Designing a minibinder against a DUF5643 domain

The target is a DUF5643 domain-containing protein from Roseburia inulinivorans, possibly just one domain of it. Its binding site consists mostly of beta strands, with some adjoining loops. The binder has 65 residues and meets the site with strands, loops and a helix.

Target sequence: MTGKYVDENTFAGSQYFDLSGKEFPDQFQLEIYIYKVTLIAENVKNQNISIWGQWKFSIPIQVNKEDVTMYEVNEWNEGYSIDEVIVTPIITTIKTTHPDIYRDNFNYDVLVYGDENGTEELTMQGFYDETKGVFKGSTKDIATDLYIYVIDESRMSKKKTDTDFREELEQRAIVRKVIHLQ

Starting binder: MIISVKMSGKEPKISFEGKAPEEFIELRKELLELNDDEDISEDDIYETIEAEIIIGGEKYKIINS

The two are predicted to dock like this:
Amino acid sequence: MTGKYVDENTFAGSQYFDLSGKEFPDQFQLEIYIYKVTLIAENVKNQNISIWGQWKFSIPIQVNKEDVTMYEVNEWNEGYSIDEVIVTPIITTIKTTHPDIYRDNFNYDVLVYGDENGTEELTMQGFYDETKGVFKGSTKDIATDLYIYVIDESRMSKKKTDTDFREELEQRAIVRKVIHLQ
Amino acid sequence: MIISVKMSGKEPKISFEGKAPEEFIELRKELLELNDDEDISEDDIYETIEAEIIIGGEKYKIINS
């Protein structure tokens, strides 16, 4: 799990997991065993300092099944697809298909925006296998609509910070979809 | 350290927030101070946590991306 400092003494972060293949009871204990914490200093001679430990936590979990909305998308082109979008009050998940990454050059990316004309990409955590992608982000970062673009990076000419980058996404994305979350 | 976990359907999210180790707080402060004139952002210094998660007796390894 990666975190950032929110002040000089405190760091915070979050991590998503893809457990879609497993069944859970509505209530259970989640056990967490932390064994290593590392301070990472990028661009400072790559100095990493670790503390090893044995920190154990047991957290009661309450599963909320009532507020899950599924959008079956099935938009495809050139062997790429946006398969479905799963929205919960906390987590938004985007499931995709792509060509076999072991047989082709893998220049695949999925870019997600929370508004029509915004320049800021939503932060997503991606999980890939040979032909499937799963992307997870915070539902609170999405206003009303979700703009999803599946791209081949080799076809893009603009930088993400360019003012016309969103126009290039609309023109060059392999697959695109707007999901209305209201 | 405060650790909270929420699940919606099968979608767990683990959030954490806490006081960093004193050794890390002091080293981070020194690195930022010594590099005032260099192009070093506060975002260039961060922490990672390595852990195992156990759900229903099964282990899940947390790996930094």

All structures and binding effects here are computed rather than measured, and may be mistaken. Each mutant is made from, and compared with, the best design so far, called the parent. Substituted residues always belong to the binder, and the partners they contact belong to the target.

1. The first mutant combines Ala20Gly, Glu23Val, Asp44Glu and Tyr60Thr. Ala20 rests on target Tyr5 and Phe11 and pairs its backbone with Asn9, Glu23 grazes Ile51, Asp44 pairs with Glu42, and Tyr60 covers Leu19 and Lys22. The set is predicted to weaken binding. Val23 reaches Val37 and Thr60 hydrogen-bonds to Lys22, but Gly20 loses steady contact and Glu44 loses the backbone bond. Loosening both loops may outweigh the gains.

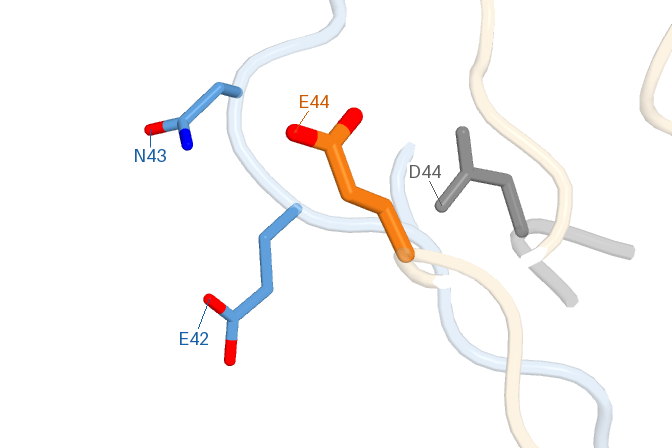
Asp44Glu beside target Glu42 and Asn43, with the old side chain gray, the new one orange and target residues blue. These views use one predicted model apiece and draw its polar contacts as dashes; the text follows the consensus of the predictions, so the two can differ.

2. Next come Lys13His, Glu50Gln and Asn64Gln. Lys13 touches target Ser14, Tyr16, Ile90 and Ile91, Glu50 forms a salt bridge with Lys36, and Asn64 brushes Thr2. The predicted effect on binding is neutral, and the parent stays. His13 gives up both isoleucines, Gln64 remains peripheral, and Gln50 keeps its backbone bonds to Tyr35 and Lys36. The salt bridge appears dispensable in this combination.

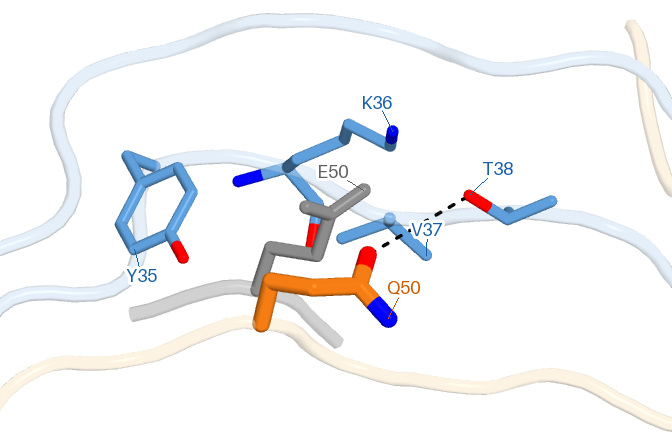
Glu50Gln with target Tyr35, Lys36, Val37 and Thr38.

3. This mutant carries Val5Leu, Phe16Ser and Pro21Phe. Val5 sits against target Leu30, Ile59 and Ile61, Phe16 against Met1, Gly3, Phe11, Ala12 and Gly13, and Pro21 against Ile51. Set against the parent, its modelled binding is far inferior. No reliable bound arrangement emerges, so new contacts cannot be read. Removing the phenylalanine ring is a plausible cause, as is crowding by the two larger residues.

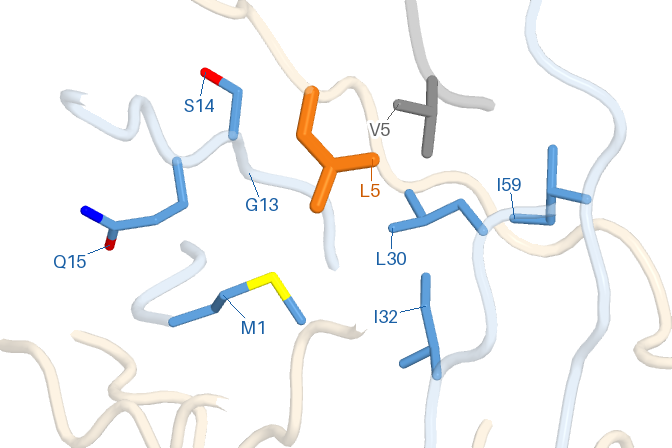
Val5Leu, with the mutant laid onto the parent's pose, near target Leu30, Ile32 and Ile59.

4. Glu11Ser, Phe16Leu, Pro21Gly and Glu58Asp are made together. Glu11 forms a salt bridge with target Lys136 and Glu58 with Lys22, while Phe16 and Pro21 have the contacts just described. The model suggests much lower affinity than before, and again cannot place the binder with confidence. Both this mutant and the previous one replace Phe16 and Pro21, which casts suspicion on those positions without separating them.

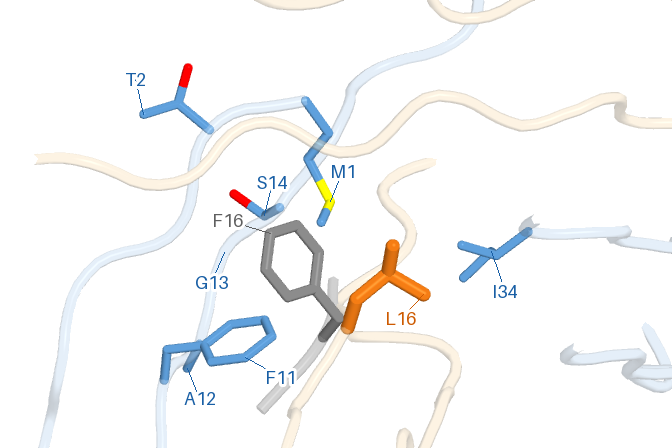
Phe16Leu among target Met1, Phe11, Ala12 and Gly13.

5. Lys6Asp and Glu50Asp alter a lysine lying on target Ile90 and the glutamate that contacts Tyr35 and Lys36. The mutant is expected to bind less strongly than the parent. Asp6 shifts to Ile91, and Asp50 keeps the salt bridge but leaves Tyr35. The binder's first strand also loses contact with target Ile59 and Ile61. Aspartate is short and generally a poor strand former, which may unsettle either position.

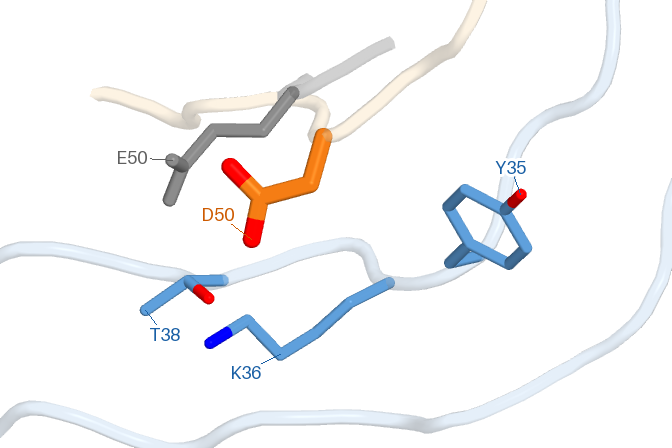
Glu50Asp beside target Tyr35, Lys36 and Thr38.

6. Here the substitutions are Lys13Leu and Ile49Leu. Lys13 hydrogen-bonds to target Tyr16, and Ile49 nestles among Met1, Phe11, Ile34 and Val37. The pair is predicted to improve binding, and this mutant becomes the parent. Leu13 touches only Tyr16, while Leu49 keeps all the isoleucine's partners. Leucine may fit that hydrophobic patch better, but the contacts alone do not explain the gain.

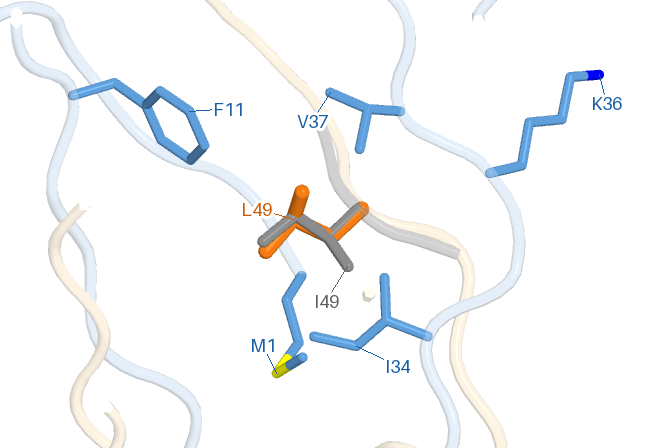
Ile49Leu among target Met1, Phe11, Ile34 and Val37.

7. Leu13Tyr is joined by three helix substitutions, Glu23Lys, Phe24Trp and Leu31Ile. Leu13 lies on target Tyr16, Glu23 skims Ile51, Phe24 spans Val37 to Leu39 and Ile49 to Ile51, and Leu31 meets Gln47. The computed effect on binding is negative. Tyr13 adds contacts, Lys23 stays marginal, and Ile31 moves to Leu39 and Ile49. Trp24 keeps Val37 but otherwise turns to new partners, including Phe11, Ile34 and Trp55, suggesting that its larger ring displaces the helix.

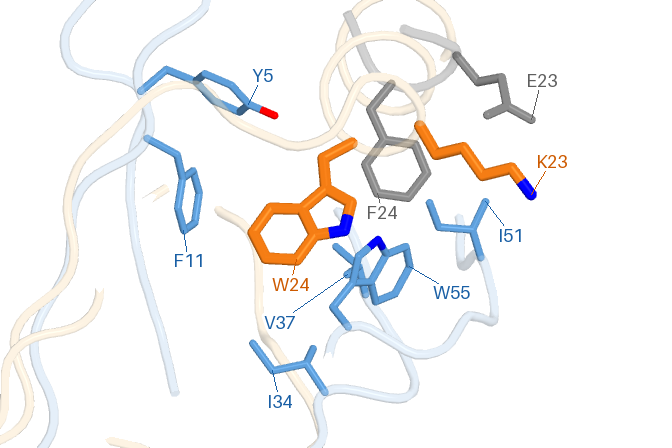
Phe24Trp and Glu23Lys, with the old binder laid onto the new pose, near target Phe11, Val37, Ile51 and Trp55.

8. This mutant has Leu13Lys, Ser41Asp, Ile45Leu and Thr48Val. Leu13 touches target Tyr16, Ser41 has no lasting partner, Ile45 touches Leu39, and Thr48 pairs its backbone with Thr38. Its predicted binding is practically indistinguishable from that of the parent, which is retained. Lys13 regains its hydrogen bond, Asp41 stays free, Leu45 moves to Ala41, and Val48 adds Ile40. Tolerance of the restored lysine hints that Leu49 matters more in mutant 6, although the other substitutions could be compensating.

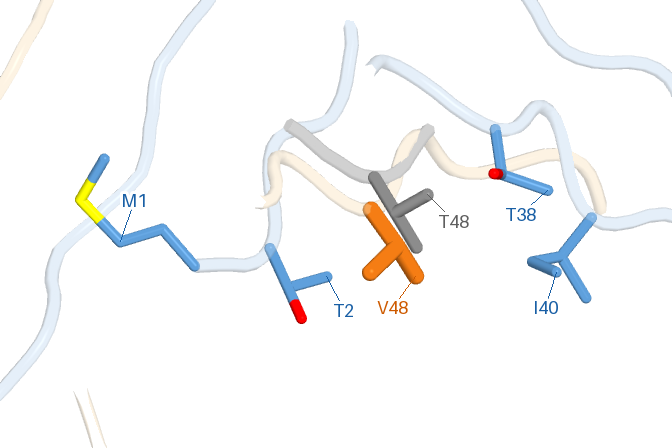
Thr48Val near target Met1, Thr2, Thr38 and Ile40.

9. Phe16Tyr, Leu31Pro and Glu50Gln change the ring beside target Met1 and Phe11, the helix residue on Gln47, and the salt-bridge partner of Lys36. The model puts affinity far lower than before. Tyr16 hydrogen-bonds to the backbone of Met1, Thr2 and Gly3, Gln50 bonds to Thr38, and Pro31 loses contact. Since Gln50 is tolerated in mutant 2, the likelier causes are proline disrupting the helix or the cost of burying a hydroxyl.

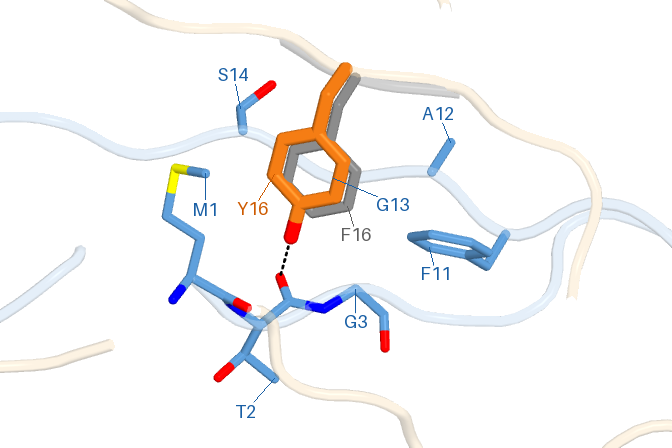
Phe16Tyr with target Met1, Thr2, Gly3 and Phe11.

10. Phe24Leu, Glu47Arg, Leu49Phe and Ile62Phe are combined. Phe24 and Leu49 share target Val37, Glu47 lies across Tyr5, Phe11 and Leu39, and Ile62 touches Phe17. This mutant is expected to bind much less strongly than the parent, and it yields no dependable complex. Shrinking one hydrophobic residue, enlarging two and adding an arginine probably spoils the fit, but no single culprit can be named.

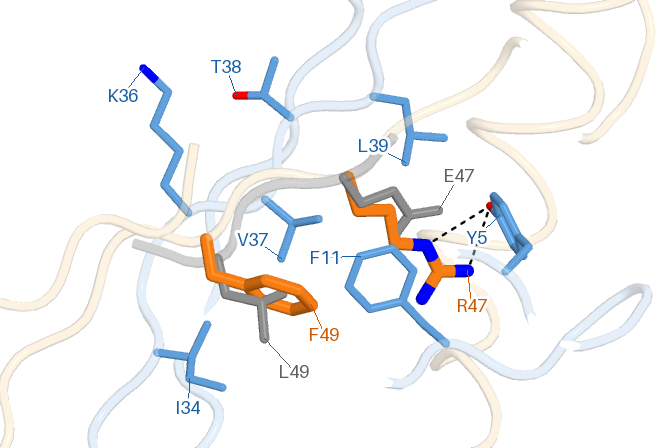
Glu47Arg and Leu49Phe near target Tyr5, Phe11, Ile34, Val37 and Leu39.

11. The substitutions are Ile3Thr, Glu11Ile, Ile62Val and Ser65Ile. Ile3 contacts target Phe57 and Ile59, Glu11 lies near Asp18 and bridges to Lys136, Ile62 touches Phe17, and Ser65 is free. Together they are predicted to weaken binding greatly. Thr3 loses its partners, Ile11 trades the salt bridge for Tyr16 and Ile91, and the other two change little. Losing a hydrophobic anchor, a charge pair or both could account for this.

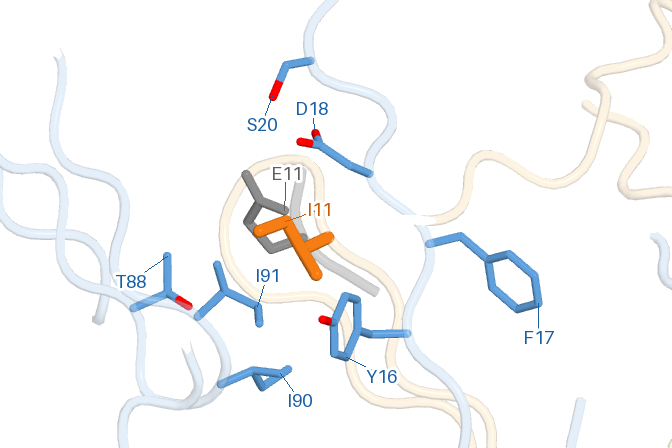
Glu11Ile near target Tyr16, Asp18 and Ile91.

12. Ile45Leu and Tyr46Val are neighbours on the third strand. Ile45 meets target Leu39, while Tyr46 covers Thr2, Ile40 and Glu42 and hydrogen-bonds to the last. The modelled effect on binding is negative. Leu45 again moves to Ala41, and Val46 picks up Lys4 but loses Thr2 and the bond to Glu42. Because Leu45 is tolerated in mutant 8, losing the tyrosine is the more probable cause.

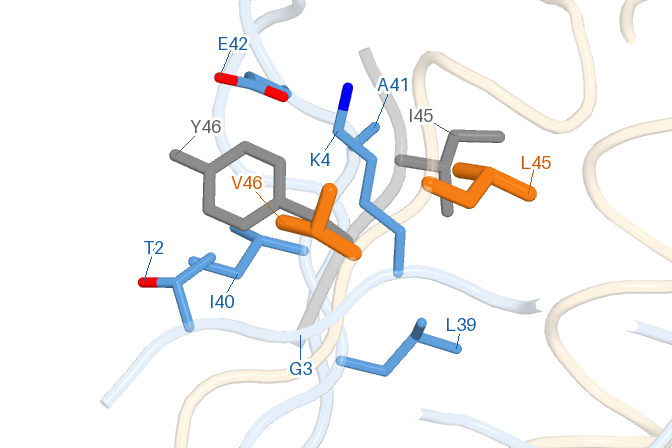
Tyr46Val and Ile45Leu with target Thr2, Lys4, Leu39, Ile40, Ala41 and Glu42.

13. This mutant brings together Lys10Arg, Phe16Thr and Ser65Ala. Lys10 bonds to the backbone of target Lys22, Phe16 occupies its site by Met1 and Phe11, and Ser65 is unengaged. Compared with the parent, its predicted binding is inferior. Arg10 gains a salt bridge with Asp26 but approaches Lys65, and Ala65 hardly touches Thr2. Thr16 keeps only Met1 and the backbone bond to Gly13, so it probably leaves the ring's space underfilled.

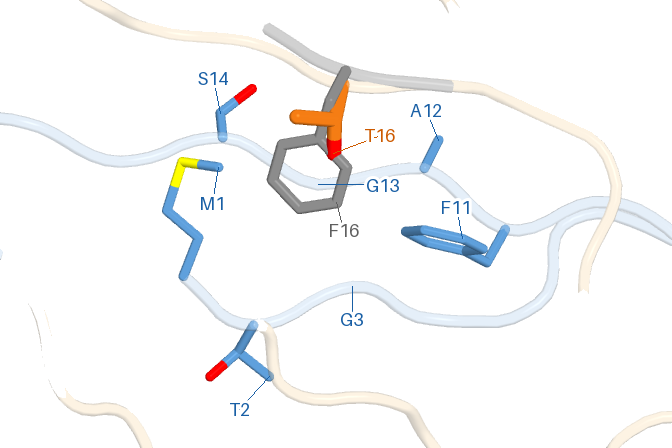
Phe16Thr among target Met1, Gly3, Phe11, Ala12 and Gly13.

14. Ser8Tyr, Lys10Asn, Leu27Lys and Thr48Lys come as a set. Ser8 contacts target Thr88 and Ile90, Lys10 bonds to Lys22, Leu27 rests on Leu39 and Ile49, and Thr48 pairs with Thr38. The model suggests higher affinity than before, making this the new parent. Tyr8 extends to Asn64 and Pro89, Asn10 adds a bond to the Leu19 backbone, and Lys48 reaches Thr2. Lys27 keeps the leucine's partners and hydrogen-bonds to Gln47, showing how a lysine can offer both a greasy stem and a polar tip. The broader coverage may explain the shared gain.

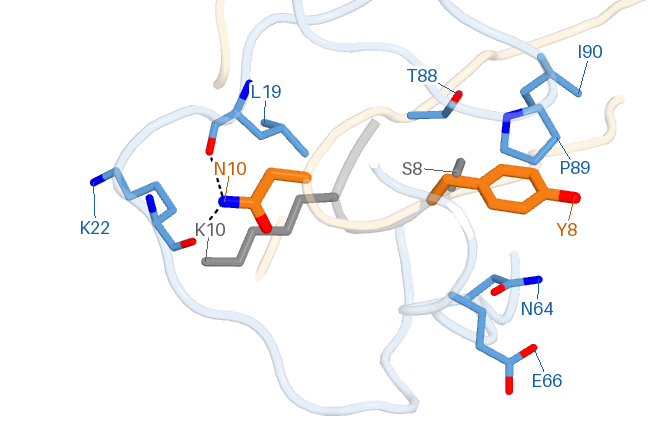
Ser8Tyr and Lys10Asn with target Leu19, Lys22, Asn64, Thr88, Pro89 and Ile90.

15. Pro12Gly, Ile25Ser and Glu47Ile are made together. Pro12 lies on target Phe17 and Leu19, Ile25 touches Asn9, and Glu47 contacts Tyr5 and Phe11, hydrogen-bonding to the tyrosine. The mutant is expected to bind more strongly than the parent, and replaces it. Gly12 pairs its backbone with Phe17, while the binder's Met7 now reaches Phe17 and Leu19. Ser25 bonds to Tyr5 and the Glu8 backbone, and Ile47 stays against both aromatic rings. Plausibly, isoleucine suits those rings better than a charge does, with serine taking over the hydrogen bond.

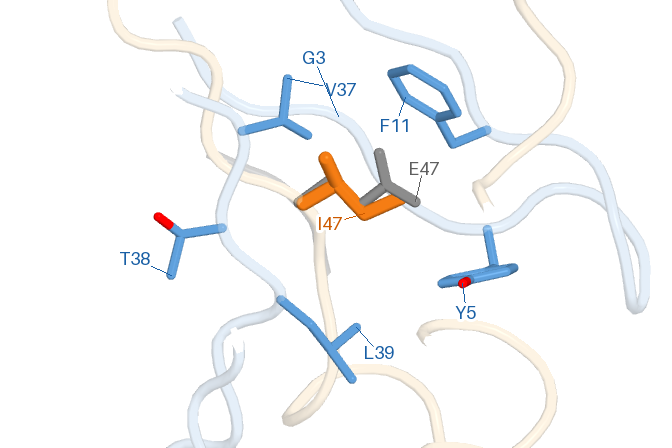
Glu47Ile near target Gly3, Tyr5, Phe11 and Leu39.

The best design overall is mutant 15, which carries forward the substitutions of mutants 6 and 14. Its interface is modelled with confidence, and its predicted binding is far better than that of the start.

Final binder: MIISVKMYGNEGLISFEGKAPEEFSEKRKELLELNDDEDISEDDIYIKLEAEIIIGGEKYKIINS

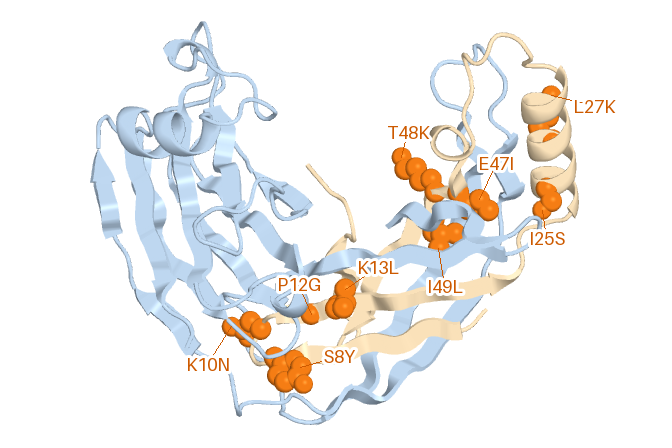
The final complex, with the target pale blue, the binder pale orange and side chains that differ from the start shown as orange spheres.

For this target, the predictions favor binder strands that pair with its backbone and lay well-fitted hydrophobic side chains between its strands. Binder Phe16, Ile47 and Leu49 surround target Phe11, while Ile3, Val5 and Met7 cover the stretch from target Phe57 to Ile61. Phe24 suits the patch around target Val37 and Ile49, and tyrosines at binder positions 8 and 46 cover the margins. Polar groups fit at the edges, with binder Glu11 facing Lys136, Ser25 facing Tyr5 and Lys27 facing Gln47. Binder positions 13 and 48 accept varied side chains.

The predictions argue against replacing binder Phe16, resizing Phe24, shrinking Tyr46, making position 3 polar, putting proline in the helix, or placing aspartate at both positions 6 and 50. Because every mutant combines substitutions, each of these preferences remains an inference.